Fitting a nanobody to an Oligoflexus translation initiation factor

How does a binder cover a greasy patch that has charged groups right beside it? That is the problem at this site on a translation initiation factor from Oligoflexus, where helices and loops place phenylalanine, tryptophan and leucine near several glutamates. Burying nonpolar surface is usually favorable, but a polar group stripped of water needs a new partner.

Target sequence: MADKLVYVTGKGSTRKDDKTKSWQAAAGPTKMRLEMKGRGGKTVTVLWNFPFSEEEVKALVKAIQQRSACGATLKDGRAEFQGDVKDKALAYFQEQGWKLQQAGG

Starting nanobody: QVQLVESGGGLVQAGGSLRLSCGASGTIFSIVRMGWYRQASGKQRELVASIFMDVLIKYADSVKGRFTISRDNAKNTVYLQMNSLKPEDTAVYYCKARVYKDDNNLYYWGQGTQVTVSS

Modelled complex:
Amino acid sequence: MADKLVYVTGKGSTRKDDKTKSWQAAAGPTKMRLEMKGRGGKTVTVLWNFPFSEEEVKALVKAIQQRSACGATLKDGRAEFQGDVKDKALAYFQEQGWKLQQAGG
Amino acid sequence: QVQLVESGGGLVQAGGSLRLSCGASGTIFSIVRMGWYRQASGKQRELVASIFMDVLIKYADSVKGRFTISRDNAKNTVYLQMNSLKPEDTAVYYCKARVYKDDNNLYYWGQGTQVTVSS
């Protein structure tokens, strides 16, 4: 396995642990929950625990967002979609054959 | 279980074209990513192209503009159209699938198909 890649792992001489906010794929399954935000009780749909790379999750979020015509954000491994897009997210995961675990709610 | 079957390899003159196919059978609708890797004699296996679901396509820099990956979502089949082939594209080409099943990512490889590009 010839890895021409050199990961910059300077033995703590130049880089420190405090730069460890890089993306880390979760073990899965991806989880989903409806949440209420603000005093107006606006519904958001939250997905987290993605067993995918950051780039893959960004693409997944965009795909669901486009199908739902909603705003979405991805931060710290959590995707928040404006409104209740539960059924559209479930349909998308089902089309792909993926498990999407609904957290109680 | 997923089984991957490649086809379409062969001998072709430089500048020519080939189209590889990789069909998946078994657990068809749990495939997350499909792709092509190649291994030239004496070298490590390297990514050529991959497609995540229907939304994200990646290519190795050495094949951009010449190779095109596509996926038939109904059949879980991936294709690699290889144009403007060069002798340095000579390698065994392997299909790889990443399957998400039972809370796990599982990886499957095909047996490979030889592509030989003569000068």

Residues are numbered sequentially along each chain, not by an antibody scheme. At the start, the binder's Val32, Phe52 and Met53 gather around target Trp98, while its Arg33, Lys58 and Arg98 pair with target glutamates.

Nothing here comes from an assay: the structures and all effects on binding are a model's predictions. Each mutant is built from and compared with the parent, meaning the best design so far, and every substitution is in the binder.

1. What does Arg98Ser do in CDR3? Result: predicted binding is about the same, and the parent stays. Arginine forms a salt bridge with target Glu56, whereas serine finds no lasting partner and the binder shifts position. That bridge appears dispensable.

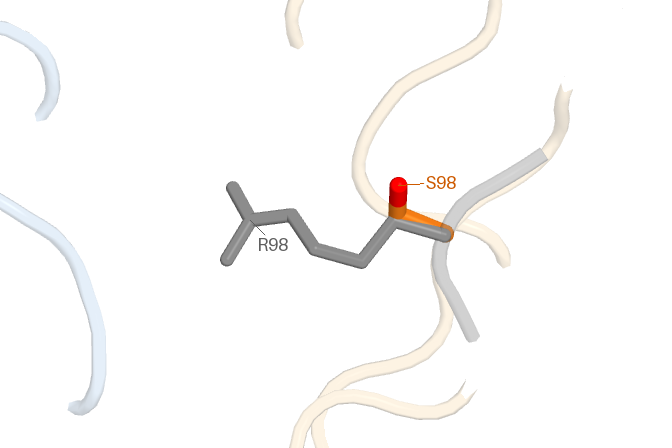
Arg98Ser, with the parent overlaid on the mutant's pose; close-ups show old side chains in gray, new ones in orange and target residues in blue, though none is near enough to draw here. In every panel, a dashed line is a polar contact in that particular model; the text goes by what most predictions agree on, which may be fewer bonds.

2. Does Ser30Ala in CDR1 make a difference? Result: there is essentially no predicted change, so serine remains. Both side chains only graze target Gly97, suggesting that the hydroxyl has little to do in this pose.

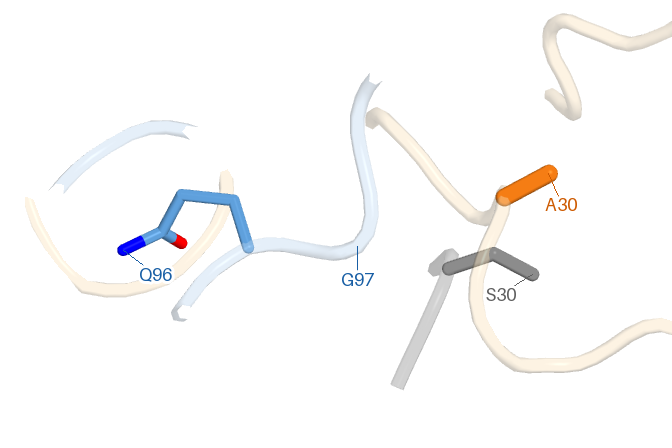
Ser30Ala beside target Gln96 and Gly97.

3. What about Val32Tyr in CDR1 with Leu56Arg in CDR2? Result: the pair is predicted to weaken binding and is dropped. In the parent, Val32 rests against target Phe52 and Trp98, and Leu56 against target Glu55 and Glu56. The mutant cannot be placed reliably. The larger side chains may crowd the interface, but neither can be singled out.

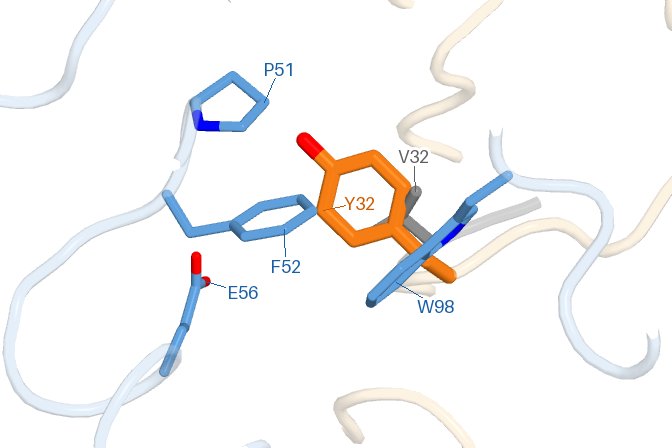
Val32Tyr overlaid on the parent's pose, with target Pro51, Phe52, Glu56 and Trp98.

4. How do Asn105Phe and Tyr107Asp fare together in CDR3? Result: a large predicted gain makes this mutant the parent. Asn105 only brushes target Pro51, but phenylalanine settles against target Pro51, Phe52 and Trp98. Position 107 has no persistent contact before or after. Covering nonpolar surface with a ring is a plausible explanation, although neither substitution is tested alone. The pose also moves: binder Ser30 now hydrogen-bonds to the backbone of target Gly97 and meets target Trp98, while binder Phe52 trades target Trp98 for Leu60. Binder Met53 leaves target Tyr92, and binder Arg98 gives up its salt bridge.

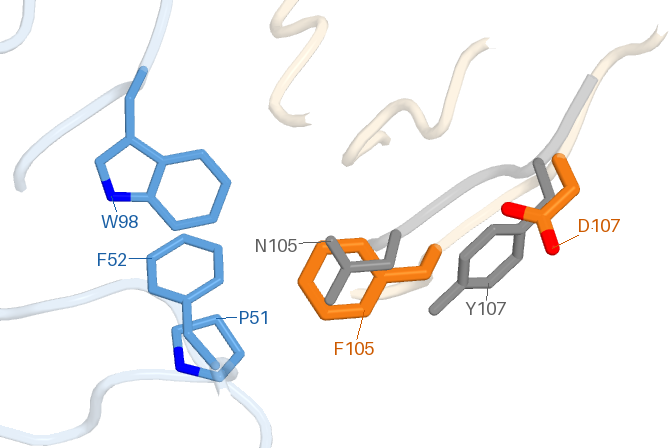
Asn105Phe and Tyr107Asp, with target Pro51, Phe52 and Trp98.

5. What follows from Phe29Gly in CDR1 plus Tyr100Gly in CDR3? Result: predicted binding weakens, and the parent stands. Tyr100 leans on target Trp98 and Phe29 skims target Gly97, while neither glycine holds a contact. The binder shifts, and its Met53 loses target Phe93. Lost packing and floppier loops could both contribute.

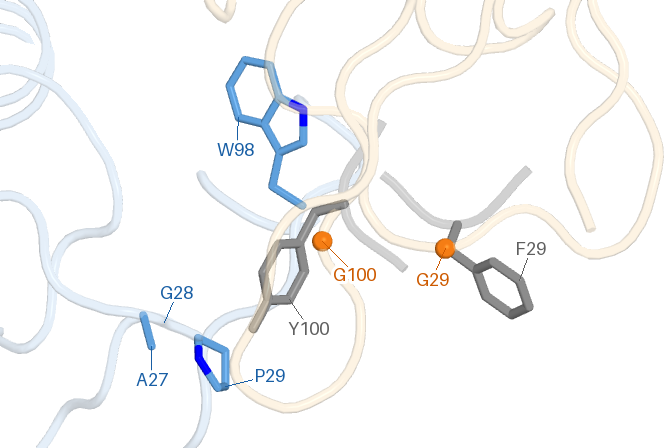
Tyr100Gly and Phe29Gly, with target Ala27, Gly28, Pro29 and Trp98.

6. How does CDR3 respond to Tyr100Trp with Phe105Asp? Result: this is a predicted loss, and neither is kept. Tryptophan retains target Trp98 and adds target Gly28, Pro29 and Pro51, but aspartate gives up all of Phe105's packing. The binder's Phe52 and Met53 also lose target Leu60 and Phe93, respectively. A broader ring at 100 seemingly cannot offset a charge in place of the ring at 105.

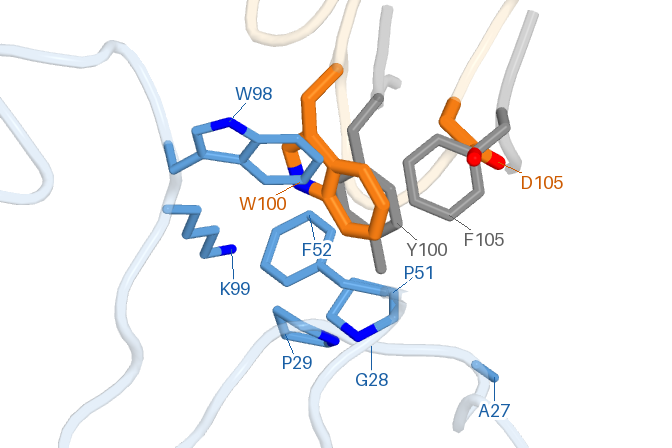
Tyr100Trp and Phe105Asp among target residues including Pro29, Pro51, Phe52 and Trp98.

7. What happens with Phe52Tyr in CDR2 and Tyr100Gln in CDR3? Result: binding is predicted to weaken sharply, so both are discarded. The parent's Phe52 fits against target Phe52, Glu56 and Leu60, and its Tyr100 against target Trp98. No dependable pose emerges for the mutant, so an awkwardly buried hydroxyl at 52 and a missing ring at 100 are only possible causes.

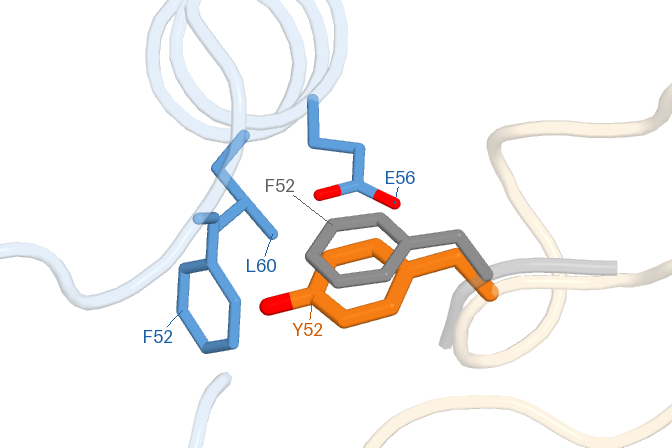
Phe52Tyr overlaid on the parent's pose, with target Phe52, Glu56 and Leu60.

8. What is the effect of Arg33Val in CDR1? Result: predicted binding holds level, and the parent is retained. A salt bridge to target Glu56 gives way to a glancing touch. As with binder Arg98, pairing with this glutamate seems to add little, perhaps because the attraction barely repays the cost of shedding water.

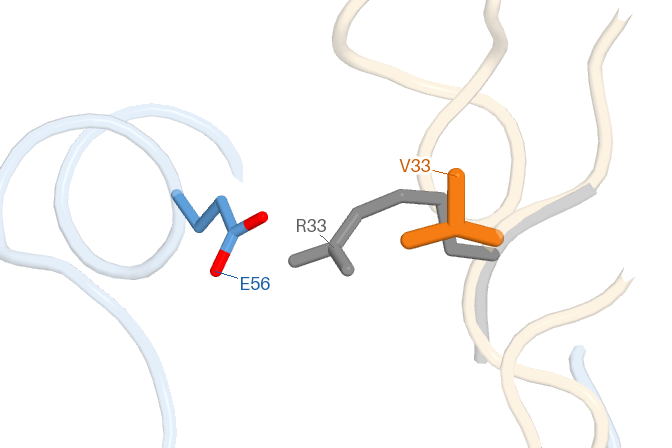
Arg33Val beside target Glu56.

9. Where do Val55Ile in CDR2 and Phe105Tyr in CDR3 lead? Result: the prediction is roughly unchanged, and neither carries forward. Isoleucine extends valine's contact with target Ala59 to target Leu60 and Ala63. Tyrosine keeps target Pro51 and Phe52 but lets go of Trp98. As the pose shifts, the binder's Ser30, Phe52 and Met53 each exchange contacts, so gains and losses may cancel.

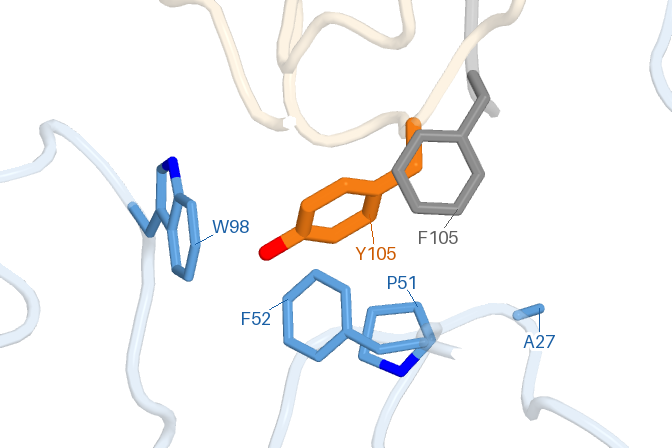
Phe105Tyr with target Ala27, Pro51, Phe52 and Trp98.

10. What does Asp103Leu do in CDR3? Result: it is predicted to strengthen binding and joins the parent. Aspartate hardly reaches target Ala27, Gly28 and Pro29, whereas leucine lies against that glycine. This stretch offers no positive charge, so a nonpolar neighbor probably suits it better. Binder Tyr100 gains packing with target Pro51 and a hydrogen bond to the backbone of target Ala27. Binder Asn73 bonds to the backbone of target Glu95, although binder Phe105 loses target Trp98.

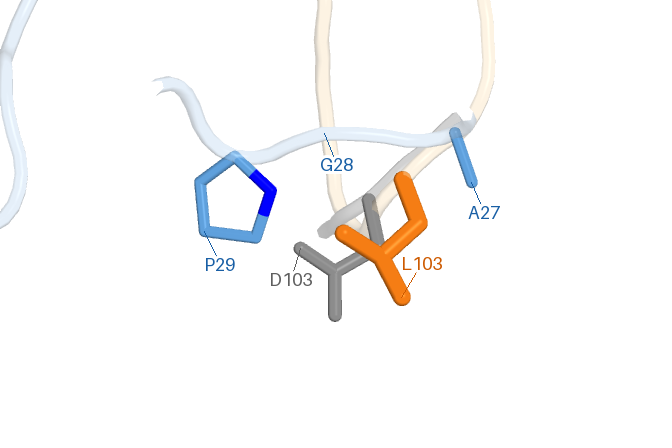
Asp103Leu beside target Ala27, Gly28 and Pro29.

11. How does Ser30Lys in CDR1 fare? Result: a predicted loss leaves the parent in place. Serine hydrogen-bonds to the backbone of target Gly97 and sits against target Trp98, while lysine merely grazes the glycine. The binder's Val32, Met53 and Asp54 also lose packing, suggesting that the long, charged chain unsettles a close fit.

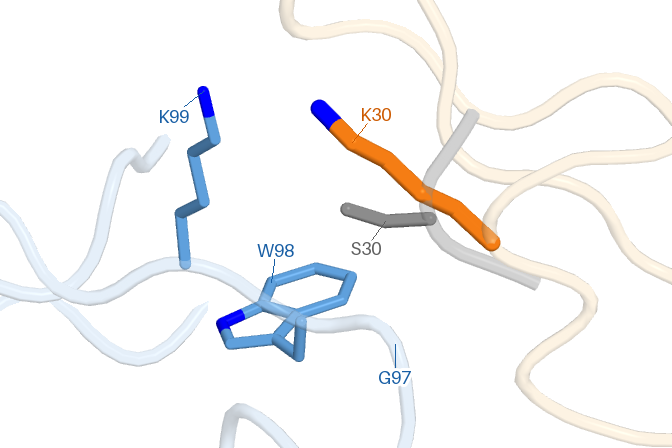
Ser30Lys with target Gly97, Trp98 and Lys99.

12. What if Ser30Asn in CDR1 accompanies Val55Tyr in CDR2? Result: the predicted loss is large, and both are set aside. In the parent, Ser30 engages target Gly97 and Trp98, and Val55 meets Ala59 on a target helix. Either spot may lack room for a bigger group, but the mutant has no trustworthy pose to show which.

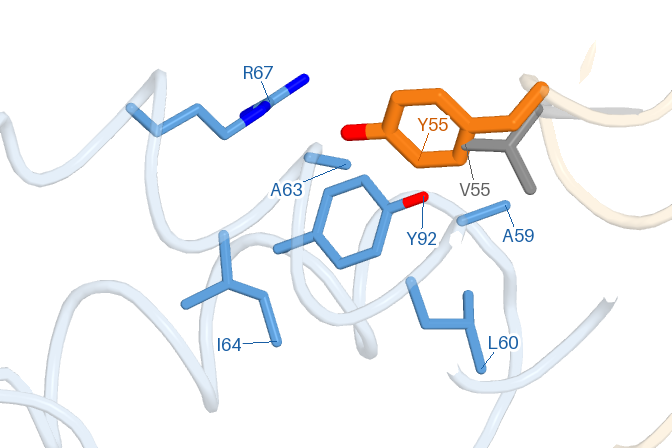
Val55Tyr overlaid on the parent's pose, with target residues including Ala59, Leu60, Ala63 and Tyr92.

13. And Ser30Thr in CDR1? Result: it brings a predicted gain and is carried forward. Threonine preserves serine's hydrogen bond to the backbone of target Gly97 and its contact with target Trp98, and adds packing against the glycine. The extra methyl group probably fills a small gap. That apparently outweighs changes elsewhere in the binder: Met53 loses target Phe93, Asn73 loses its hydrogen bond, and Asp54 now lies near the like charge of target Glu95.

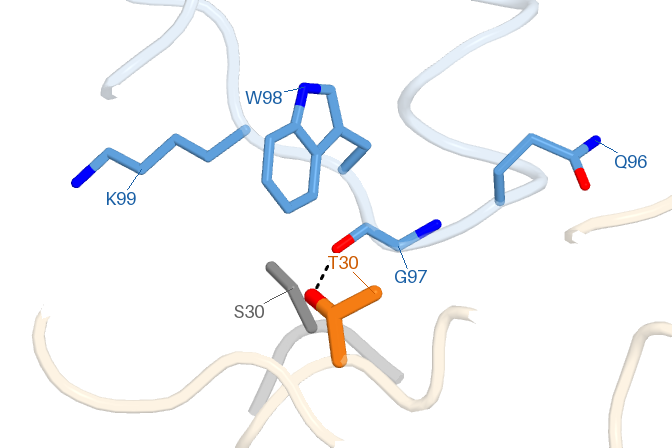
Ser30Thr with target Gln96, Gly97, Trp98 and Lys99.

14. What comes of Asp54Tyr in CDR2? Result: predicted binding falls steeply, so aspartate stays. It forms a salt bridge with target Arg67 and both hydrogen-bonds to and packs against target Tyr92 and Gln96, with its backbone also bonding to that glutamine. Tyrosine keeps only packing against target Gln96. The polar network appears to be worth far more than relief from the nearby negative charge of target Glu95.

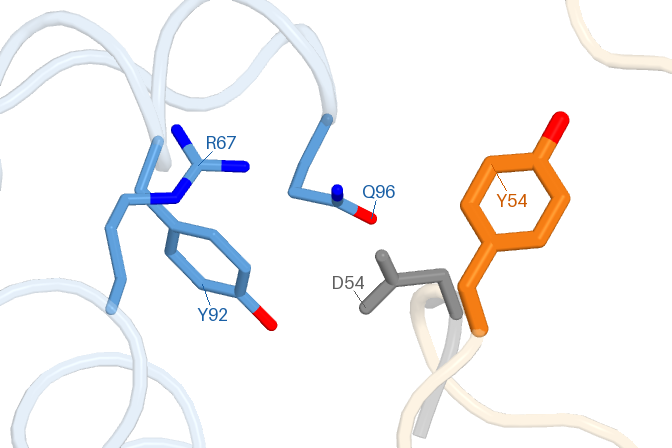
Asp54Tyr with target Arg67, Tyr92 and Gln96.

15. How does Tyr100Arg in CDR3 compare? Result: it is predicted to weaken binding and is not adopted. Arginine keeps target Pro51 and swaps tyrosine's hydrogen bond with target Ala27 for bonds to the target backbone at Ala25 and Ala26, but it leaves target Trp98. Despite some new packing elsewhere, binder Thr30 loses target Gly97 and binder Phe52 loses target Leu60. The new contacts may draw the binder away from more useful ones.

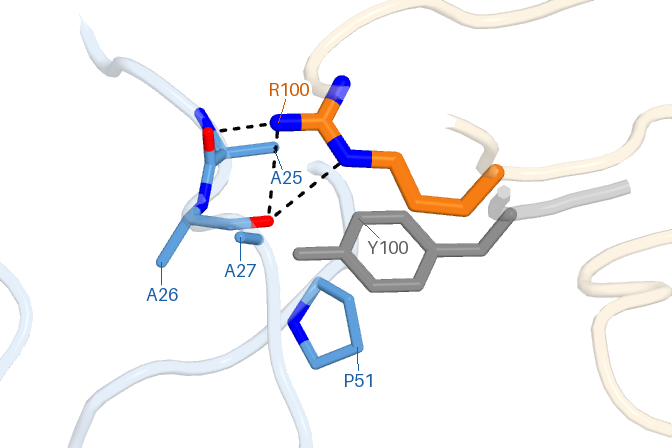
Tyr100Arg, with the parent overlaid on the mutant's pose, beside target Ala25, Ala26, Ala27 and Pro51.

16. What do Arg33Gln in CDR1 and Leu56Asn in CDR2 do together? Result: a large predicted loss rules the pair out. The parent's Arg33 pairs with target Glu56, and its Leu56 lies along target Glu55 and Glu56. The mutant's placement is too uncertain to read contacts from. Since valine is tolerated at 33, suspicion leans toward the loss of leucine, though that substitution is not isolated.

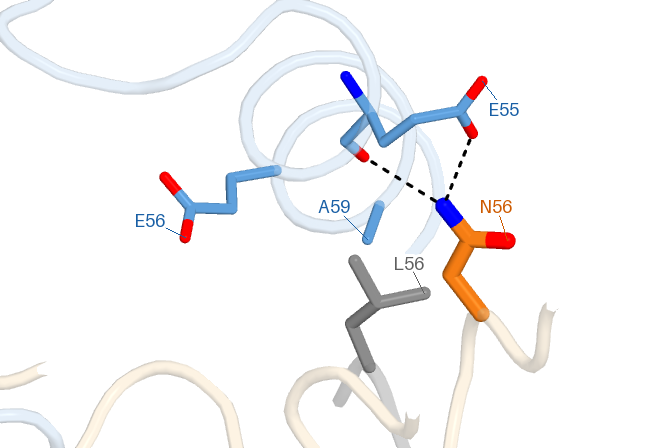
Leu56Asn with target Glu55, Glu56 and Ala59.

17. What about Asp54Gly in CDR2 with Tyr100Phe in CDR3? Result: binding is predicted to be much weaker, and the parent remains. Glycine abandons aspartate's polar network and scarcely reaches target Gln96. Phenylalanine still covers target Pro51 and Trp98 but lacks the hydrogen bond to target Ala27. Binder Val55 picks up target Tyr92. The outcome of Asp54Tyr points toward position 54, although the missing hydroxyl could also matter.

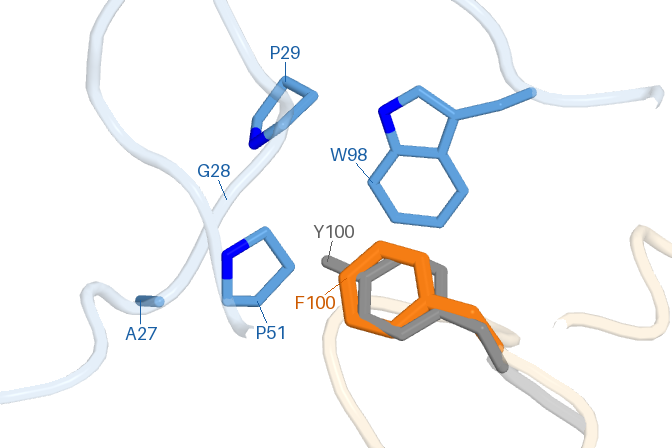
Tyr100Phe with target Ala27, Gly28, Pro29, Pro51 and Trp98.

18. How do Phe52Gly in CDR2 and Phe105Lys in CDR3 fare? Result: they give a large predicted loss, and neither is kept. In the parent both rings touch target Phe52, with binder Phe52 also meeting target Glu56 and Leu60, and binder Phe105 meeting target Pro51. The mutant finds no convincing pose, plausibly because so much nonpolar packing is removed at once.

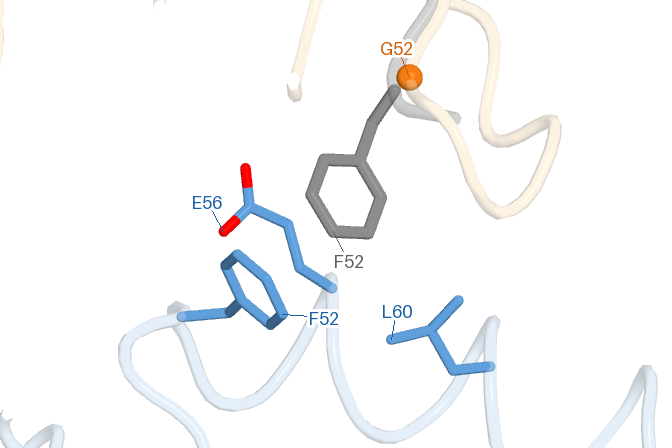
Phe52Gly overlaid on the parent's pose, with target Phe52, Glu56 and Leu60.

The best design overall is mutant 13, which carries Ser30Thr, Asp103Leu, Asn105Phe and Tyr107Asp. It has a confidently modelled interface and a large predicted gain over the start.

Final sequence: QVQLVESGGGLVQAGGSLRLSCGASGTIFTIVRMGWYRQASGKQRELVASIFMDVLIKYADSVKGRFTISRDNAKNTVYLQMNSLKPEDTAVYYCKARVYKDLNFLDYWGQGTQVTVSS

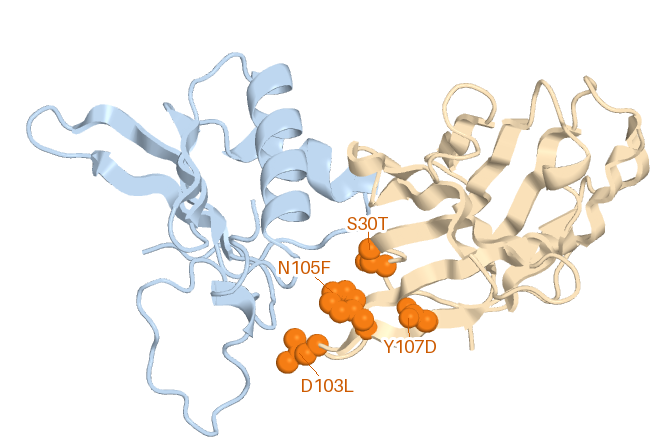
The whole final complex, with the target in pale blue, the binder in pale orange and side chains that differ from the start as orange spheres.

So what does this target want? The predictions favor nonpolar cover for its Pro51, Phe52, Leu60 and Trp98, supplied by the binder's Val32, Phe52, Met53, Tyr100 and Phe105. Aromatic rings look suitable at binder positions 52, 100 and 105, though much of that evidence comes from paired substitutions. Leucine is favored over aspartate at 103, perhaps indirectly, since it is not among the final design's steady contacts.

Around that patch, the predictions favor short, well-placed polar groups: binder Thr30 against the backbone of target Gly97, and binder Asp54 among target Arg67, Tyr92 and Gln96. Aliphatic side chains at binder positions 55 and 56 appear to suit the neighboring target helix. Salt bridges to target Glu56 seem optional, while the one from binder Lys58 to target Glu55 is untested.

The substitutions to avoid, on these predictions, are lysine at 30, arginine at 100 and those that dismantle the network at 54. The paired mutants also caution against a charge at 105, glycine in place of an interface ring, and tyrosine at 32, 52 or 55.